Designing a minibinder against bacterial single-stranded DNA-binding protein

Our target is a bacterial single-stranded DNA-binding protein, which coats and protects exposed DNA strands. The site we are looking at is a surface of beta strands, together with nearby loops and the C-terminal tail of the chain.

Here is the target sequence: MAINRVTIMGNLTRDAELRKKGDATSVLTFGLAINEKKKDSETGEYVDAPVFVDCALFGARAEALAPYLTKGKKVSVDGRLRYHSWMKNDEKRHALSVLVTDIEFADSKGAGKDTVSAQGQSTEPETYDADIPF

And here is the starting design, a helical minibinder of 85 residues: GPYERPSEEDREEVRRRFGEAYERARAAILDPEERRRRMAKLASDMQLMFDLYAEGEIAPVVIDDFLLAVDAEIERIKRENAAAQ

This is the structural model for those sequences.
Amino acid sequence: MAINRVTIMGNLTRDAELRKKGDATSVLTFGLAINEKKKDSETGEYVDAPVFVDCALFGARAEALAPYLTKGKKVSVDGRLRYHSWMKNDEKRHALSVLVTDIEFADSKGAGKDTVSAQGQSTEPETYDADIPF
Amino acid sequence: GPYERPSEEDREEVRRRFGEAYERARAAILDPEERRRRMAKLASDMQLMFDLYAEGEIAPVVIDDFLLAVDAEIERIKRENAAAQ
């Protein structure tokens, strides 16, 4: 067993896209812009230097959250870090992504904190269909 | 899609990996009616994932993530089988 966990927070760069067909397990994909600052060596001022990360979420939570995961929404995500590299036109390409295990809305206004966990609140009879392929 | 479409060689490798996982899942489910139901669901899952992959709609790493989830469920089923003995 190895430890592979990341916790990140950022704003959605686009509306999340839900893919669902028939009774197949749904897939929700989205991107996050993580707000970071970097000191400009010439001015000494801190400027925005966002980090962009792709996320994927499967199953019933993907379906439940899709209507709310719109461009600009601020969320926190716990998940597993994944890496993929490949060659395209003789150039090496890379992607980091997060397989989401927990997600919470981080918008600060108005509502009491109701969290929707990617792990979910399970009742035994239905949990395996909601979160696991097949 | 936002990703480059995979080559025919890459698609064949994904098909091979899916086929292997499919057979492992089938071997793990002992009850014939449950096996029929769950294998039909897995086939549907695999078809959706493959279609998205082949059209460049998901990052290739998502295929790896999907297969990890399938393997995790197979291991869960095996634990249930062992506990029933």

All the structures and binding effects described here come from computation, and none has been measured.

At the start, the binder's second helix lies along the target segment from R19 to T25, while its third helix crosses the strands at target F58, R82, H84 and L99. The target's last residue, F134, sits among side chains from all three binder helices. Each variant is made from the best design so far and compared with it, and every mutation is in the binder.

1. We begin with Y3R, R38L and D64Y, which together are predicted to bind more weakly. Binder Y3 and D64 only graze the target, but R38, on helix 2, rests against target F134 and hydrogen-bonds to its backbone. A leucine side chain cannot make that bond, which may be part of the cost. The variant cannot be placed reliably on the target, however, and we cannot separate the three effects.

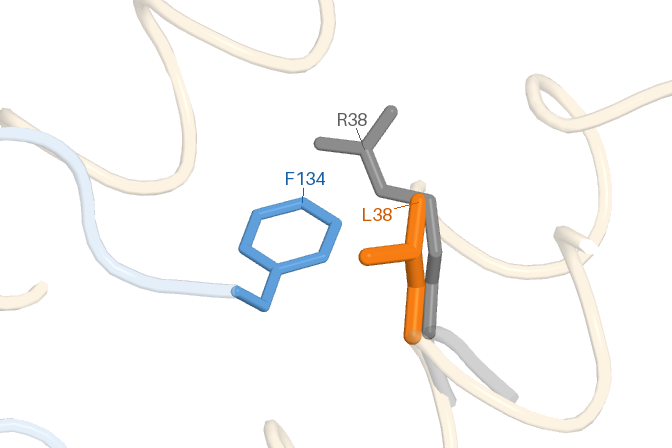
R38L near target F134, with the variant laid onto the earlier design's pose; in the close-ups, the old side chain is gray, the new one orange and the target's residues blue. Dashes in these pictures mark polar contacts in a single prediction; the description keeps to bonds found in a majority of the models.

2. Next come R38F, D45I and V61E, and the result is predicted to bind worse than the start. Binder D45, on helix 2, normally hydrogen-bonds to target T25 and to the backbone of F134, while binder V61 leans on target R82 and H84. The new arrangement is uncertain, so we can only reason from chemistry: two hydrogen-bonding side chains become hydrophobic, and a hydrophobic one becomes charged.

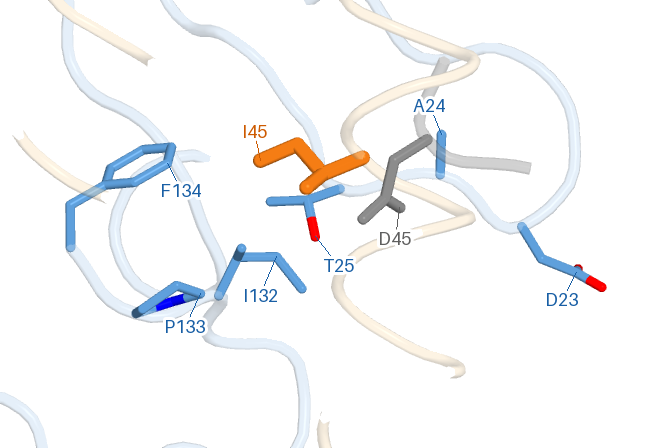
D45I, shown with target D23, A24, T25 and the tail residues I132 to F134.

3. The combination of R38K, V61F and A72D is predicted to bind much more tightly. Lysine at position 38 keeps the hydrogen bond to the backbone of target F134. On helix 3, where valine meets target R82 and H84, the larger F61 spreads across target D54, C55, H84 and S97. Position 72, previously without a steady partner, forms a salt bridge with target R80. The broader packing and the new charge pair plausibly outweigh the loss of polar links to target D23 and K21, though no single mutation can take the credit. We carry all three forward.

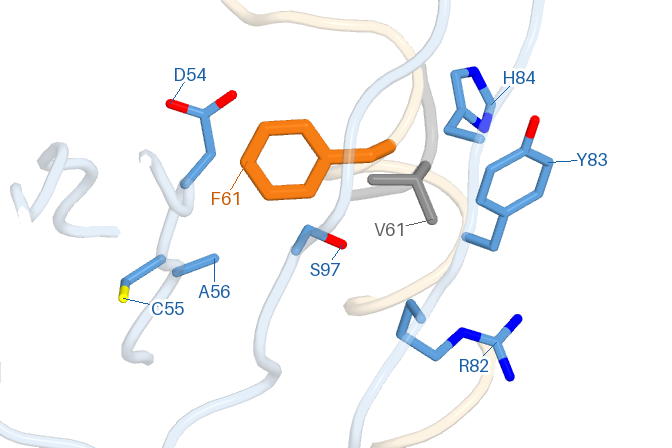
V61F among target D54, C55, A56, R82, Y83, H84 and S97.

4. I77A, on its own, is predicted to be severely damaging. Binder I77 lies toward the end of helix 3 and only brushes target F134, and alanine makes no steady contact at all. Binder K38 also loses its hydrogen bond to the tail, and K41 its contact with target A24. So light a direct contact hardly explains the size of the effect; perhaps the isoleucine supports the pocket around the tail.

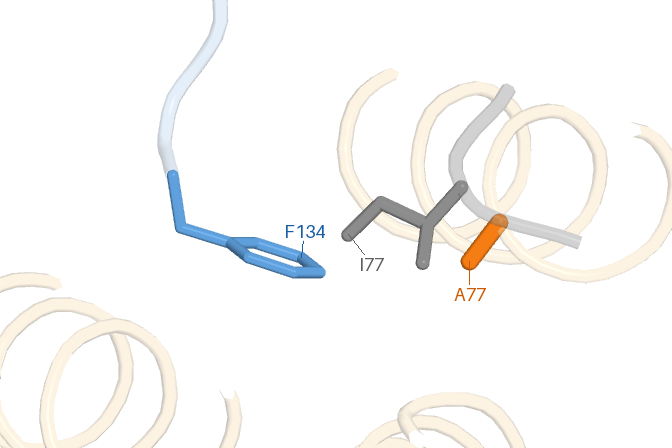
I77A beside target F134.

5. With Y3W, D45G and V70A, the design is predicted to bind more weakly. The tryptophan, in the binder's N-terminal loop, finds target W86. Glycine, however, gives up the hydrogen bonds from position 45 to target T25 and F134, and alanine at 70 scarcely reaches target P133 and F134, which valine contacts well. A looser hold on the loop and tail seems the likely cost, and glycine may also weaken helix 2.

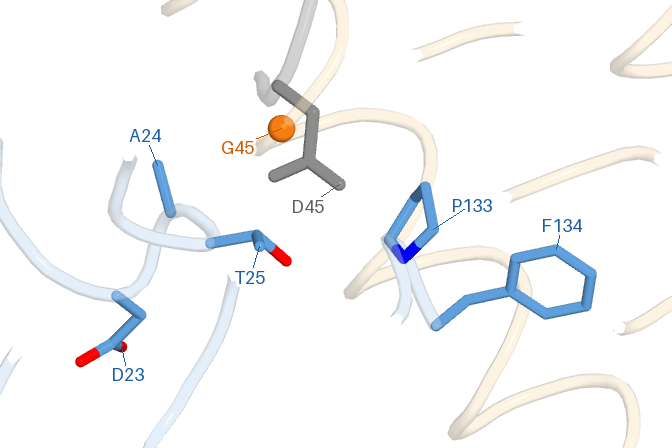
D45G with target D23, A24, T25, P133 and F134.

6. Now take K41F, D64E and F66L, a set that is predicted to destabilize the complex greatly. In the best design so far, binder K41 hydrogen-bonds to target T25, binder D64 hydrogen-bonds to target H84, and binder F66 lies against target F58 and P133. The variant has no dependable placement, so its new contacts are unknown. Disturbing three parts of the interface at once may simply be too much.

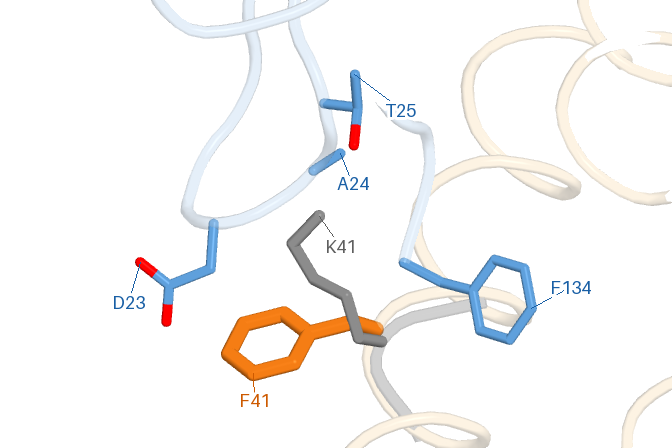
K41F, with the variant laid onto the earlier design's pose, near target D23, A24, T25 and F134.

7. L52I swaps one isomer for another on helix 2 and is predicted to bind worse. Both side chains rest against target R19, and the one contact lost is elsewhere, between binder F61 and target C55. The contacts say little here, although isoleucine branches closer to the backbone and may fit this helical position less comfortably.

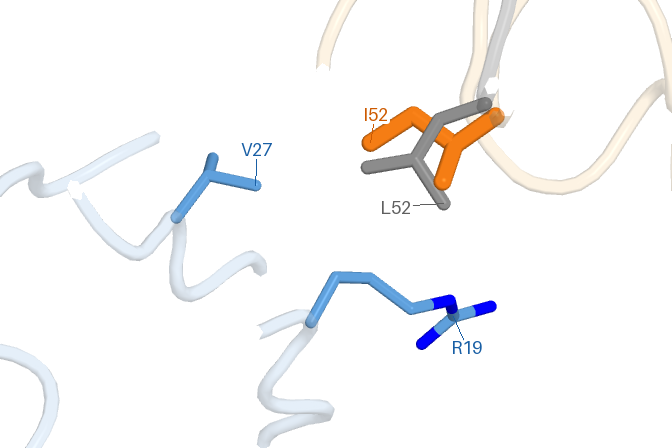
L52I next to target R19 and V27.

8. Three mutations in helix 3, P60A, V62F and F66G, are together predicted to destabilize the complex. At position 62, phenylalanine keeps valine's contact with target F58 and adds A56 and L99. Meanwhile, alanine at 60 only skims target H84, and glycine at 66 removes the ring that touches target F58 and P133. The binder shifts, and its A25 and K38 lose interactions with target F134. Added bulk at one position apparently fails to make up for what is removed nearby.

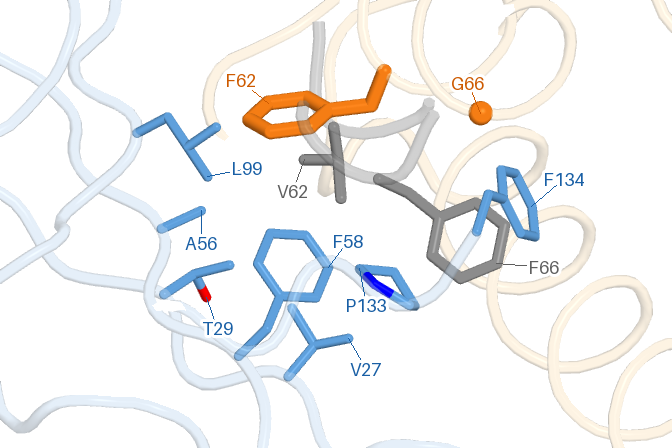
V62F and F66G with target V27, T29, A56, F58, L99, P133 and F134.

9. The single mutation L48F is predicted to stabilize the complex substantially. From helix 2, leucine touches target K20 and A24; phenylalanine keeps both and extends to R19 and K21. Why might a hydrophobic ring suit such a basic patch? Lysine and arginine have long hydrocarbon stems, and their positive ends can also interact favorably with an aromatic face. F48 becomes part of the best design so far.

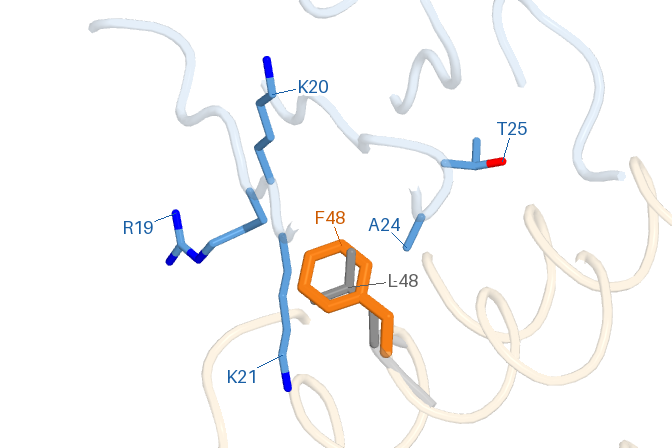
L48F alongside target R19, K20, K21, A24 and T25.

10. L68A, on helix 3, is predicted to be tolerated, with binding about unchanged. Leucine contacts target R80 and L99, whereas alanine contacts R82. Nearby, binder D65 gains a contact with target R82 and a hydrogen bond to S97, which may compensate. With no clear gain, L68 stays.

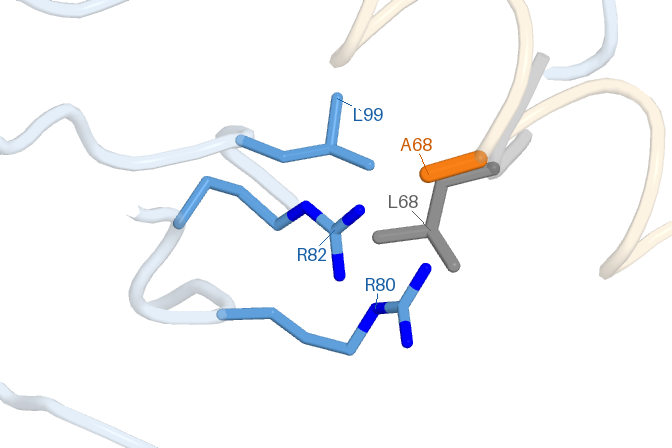
L68A with target R80, R82 and L99.

11. D64Y returns, this time alone, and is predicted to bind about as well as the best design so far. Aspartate's hydrogen bond to target H84 disappears, and tyrosine only grazes target R82. Elsewhere, binder V62 reaches target T29 and binder D65 bonds to target S97. The bond to H84 thus appears dispensable or replaceable, but the mutation is not kept.

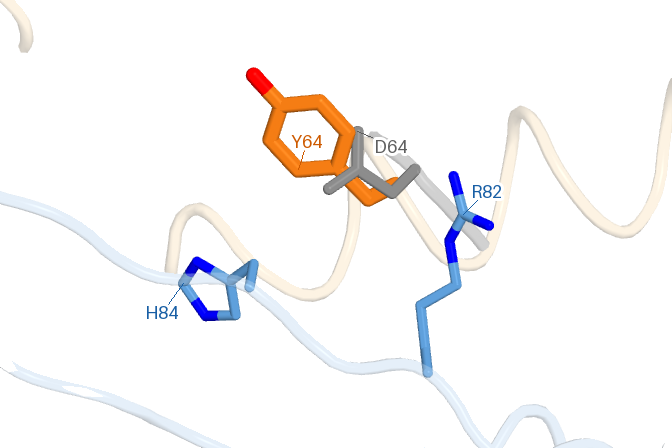
D64Y near target R82 and H84.

12. With F66P, the design is predicted to bind far more weakly. The contacts from this position to target F58 and P133 vanish, and the binder moves on the target. Binder K38 and V70 lose links to the tail, and binder L68 parts from target R80. Proline lacks the backbone hydrogen that a helix needs, so distortion of helix 3 probably adds to the loss of the aromatic ring.

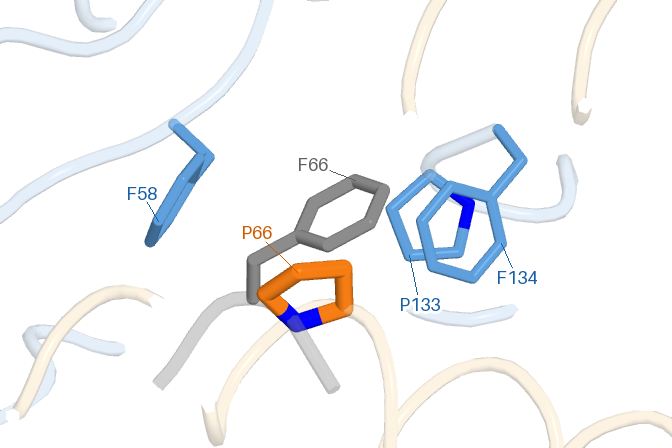
F66P with target F58, P133 and F134.

13. At the same position, F66I is predicted to be very damaging. Isoleucine still touches target F58 and P133, so the immediate partners do not explain it. Farther away, binder K38 and D45 both lose hydrogen bonds to the backbone of target F134, and binder K41 loses contact with that residue. One reading is that a short, branched side chain seats the tail differently.

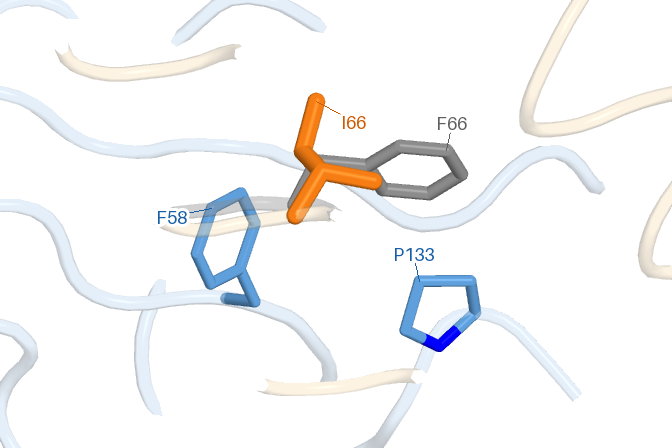
F66I beside target F58 and P133.

14. The variant carrying M49I, L68V and V70W is predicted to bind worse. Position 49 keeps target V27 but loses F58, position 68 trades target R80 for R82, and position 70 keeps target F134 but loses P133. Binder A25 and K38 also let go of target F134. The tryptophan may be crowding the tail's pocket, although we cannot isolate its share.

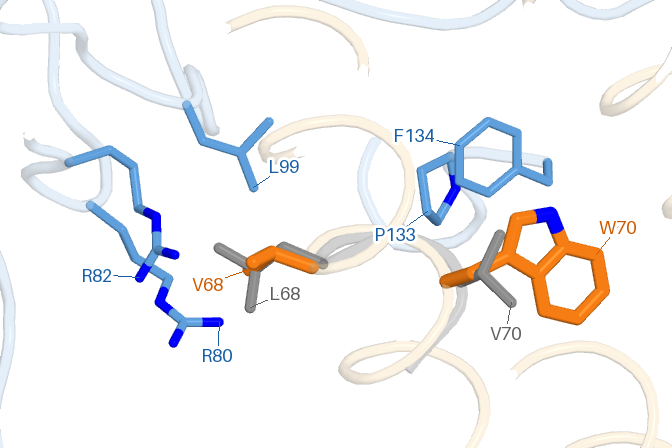
L68V and V70W with target R80, R82, L99, P133 and F134.

15. Together, E4W, F48Q and M49V are predicted to destabilize the complex markedly. Glutamine at 48 retains target K21 and A24 but not R19 or K20, and valine at 49 falls short of target F58 and hardly reaches V27. Binder K41 and D45 lose hydrogen bonds to target T25 as well. There are gains, including the tryptophan against target K88 and a salt bridge from binder E55 to target K21, but they seem insufficient to offset the losses along helix 2.

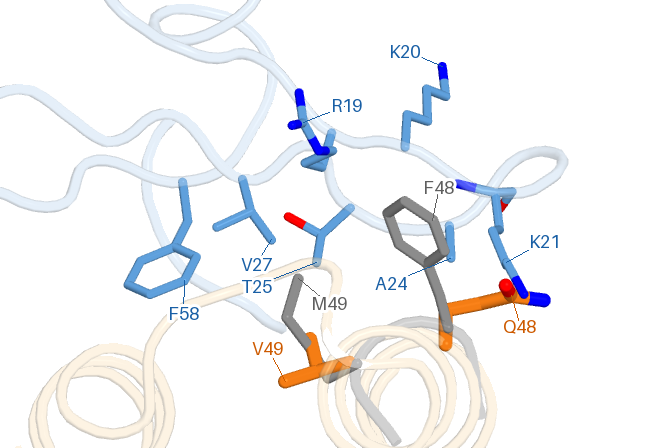
F48Q and M49V with target R19, K20, K21, A24, T25, V27 and F58.

16. Back at position 52, L52F is predicted to bind much worse. Phenylalanine meets target R19, just as leucine does. Binder D45 loses its hydrogen bond to the tail while binder D65 gains one to target S97, an exchange that does not readily explain so large an effect. Taken with L52I, the result suggests that leucine's particular shape matters here.

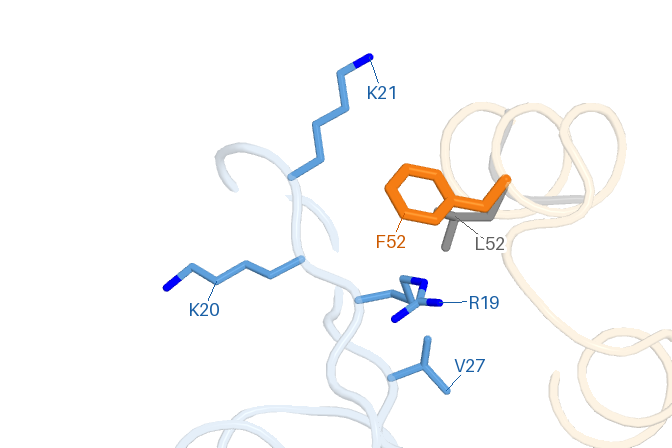
L52F with target R19, K20, K21 and V27.

17. D65L, on helix 3, is predicted to be advantageous. In the best design so far, this aspartate lies against hydrophobic target F58 and L99, without a steady salt bridge. Leucine is similar in size but uncharged, and it contacts target A56, R82, S97, V98 and L99. It probably spares the cost of burying a charge while covering more of the strands. Binder F61 and V62 lose their contacts with target C55 and F58, respectively, but on balance this is the best design so far, and we keep L65.

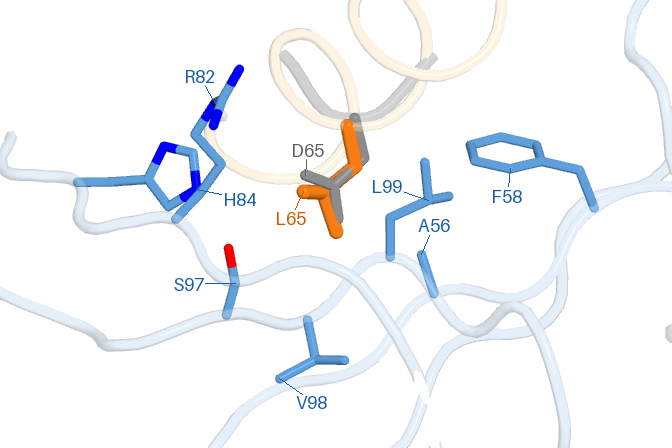
D65L among target A56, F58, R82, H84, S97, V98 and L99.

18. F66M is predicted to leave binding essentially unchanged. Methionine preserves the contacts with target F58 and P133, although binder F61 loses touch with target H84. Its long, flexible chain may fill the ring's space in a way that isoleucine and proline cannot, with the caveat that those were tested without L65. F66 is retained.

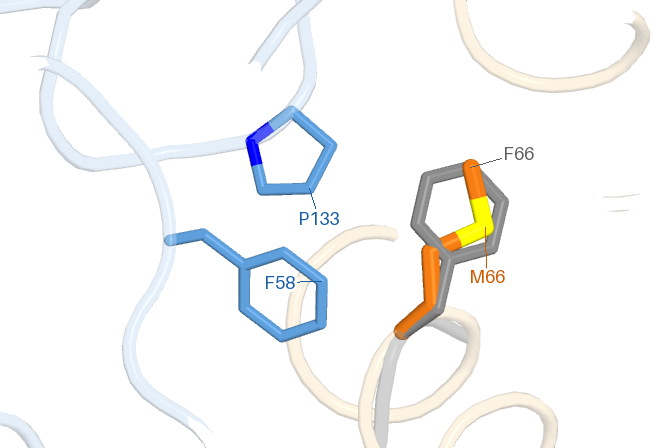
F66M beside target F58 and P133.

The best design overall is therefore variant 17, which carries R38K, L48F, V61F, D65L and A72D and is predicted to bind much more tightly than the start. Its interface is modelled with confidence, though only an experiment could tell us whether it binds.

Here is its sequence: GPYERPSEEDREEVRRRFGEAYERARAAILDPEERRRKMAKLASDMQFMFDLYAEGEIAPFVIDLFLLAVDDEIERIKRENAAAQ

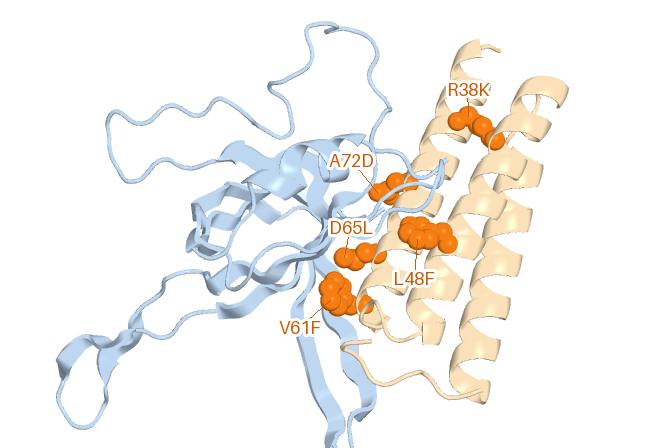
The whole final complex, with the target in pale blue, the binder in pale orange and the side chains that differ from the start as orange spheres.

So what does this target want from a binder? Along the target segment from R19 to T25, the predictions favor an aromatic ring at binder position 48, leucine at 52, and hydrogen-bonding side chains at 41 and 45. Across the strands, they favor hydrophobic coverage from binder M49, F61 and L65, with an aspartate at 72 facing target R80. The evidence for F48 and L65 comes from single mutations, whereas K38, F61 and D72 are supported only as a group.

Around the target's tail, the predictions favor an intact pocket: a hydrogen-bond donor at binder position 38, phenylalanine or methionine at 66, valine at 70 and isoleucine at 77. Binder positions 64 and 68 look more forgiving, each tolerating the one substitution tested there alone. What the predictions suggest avoiding is proline or isoleucine at 66, isoleucine or phenylalanine at 52, alanine at 77, an unpaired charge at 65, and changes that cost the hydrogen bonds to target T25 and F134.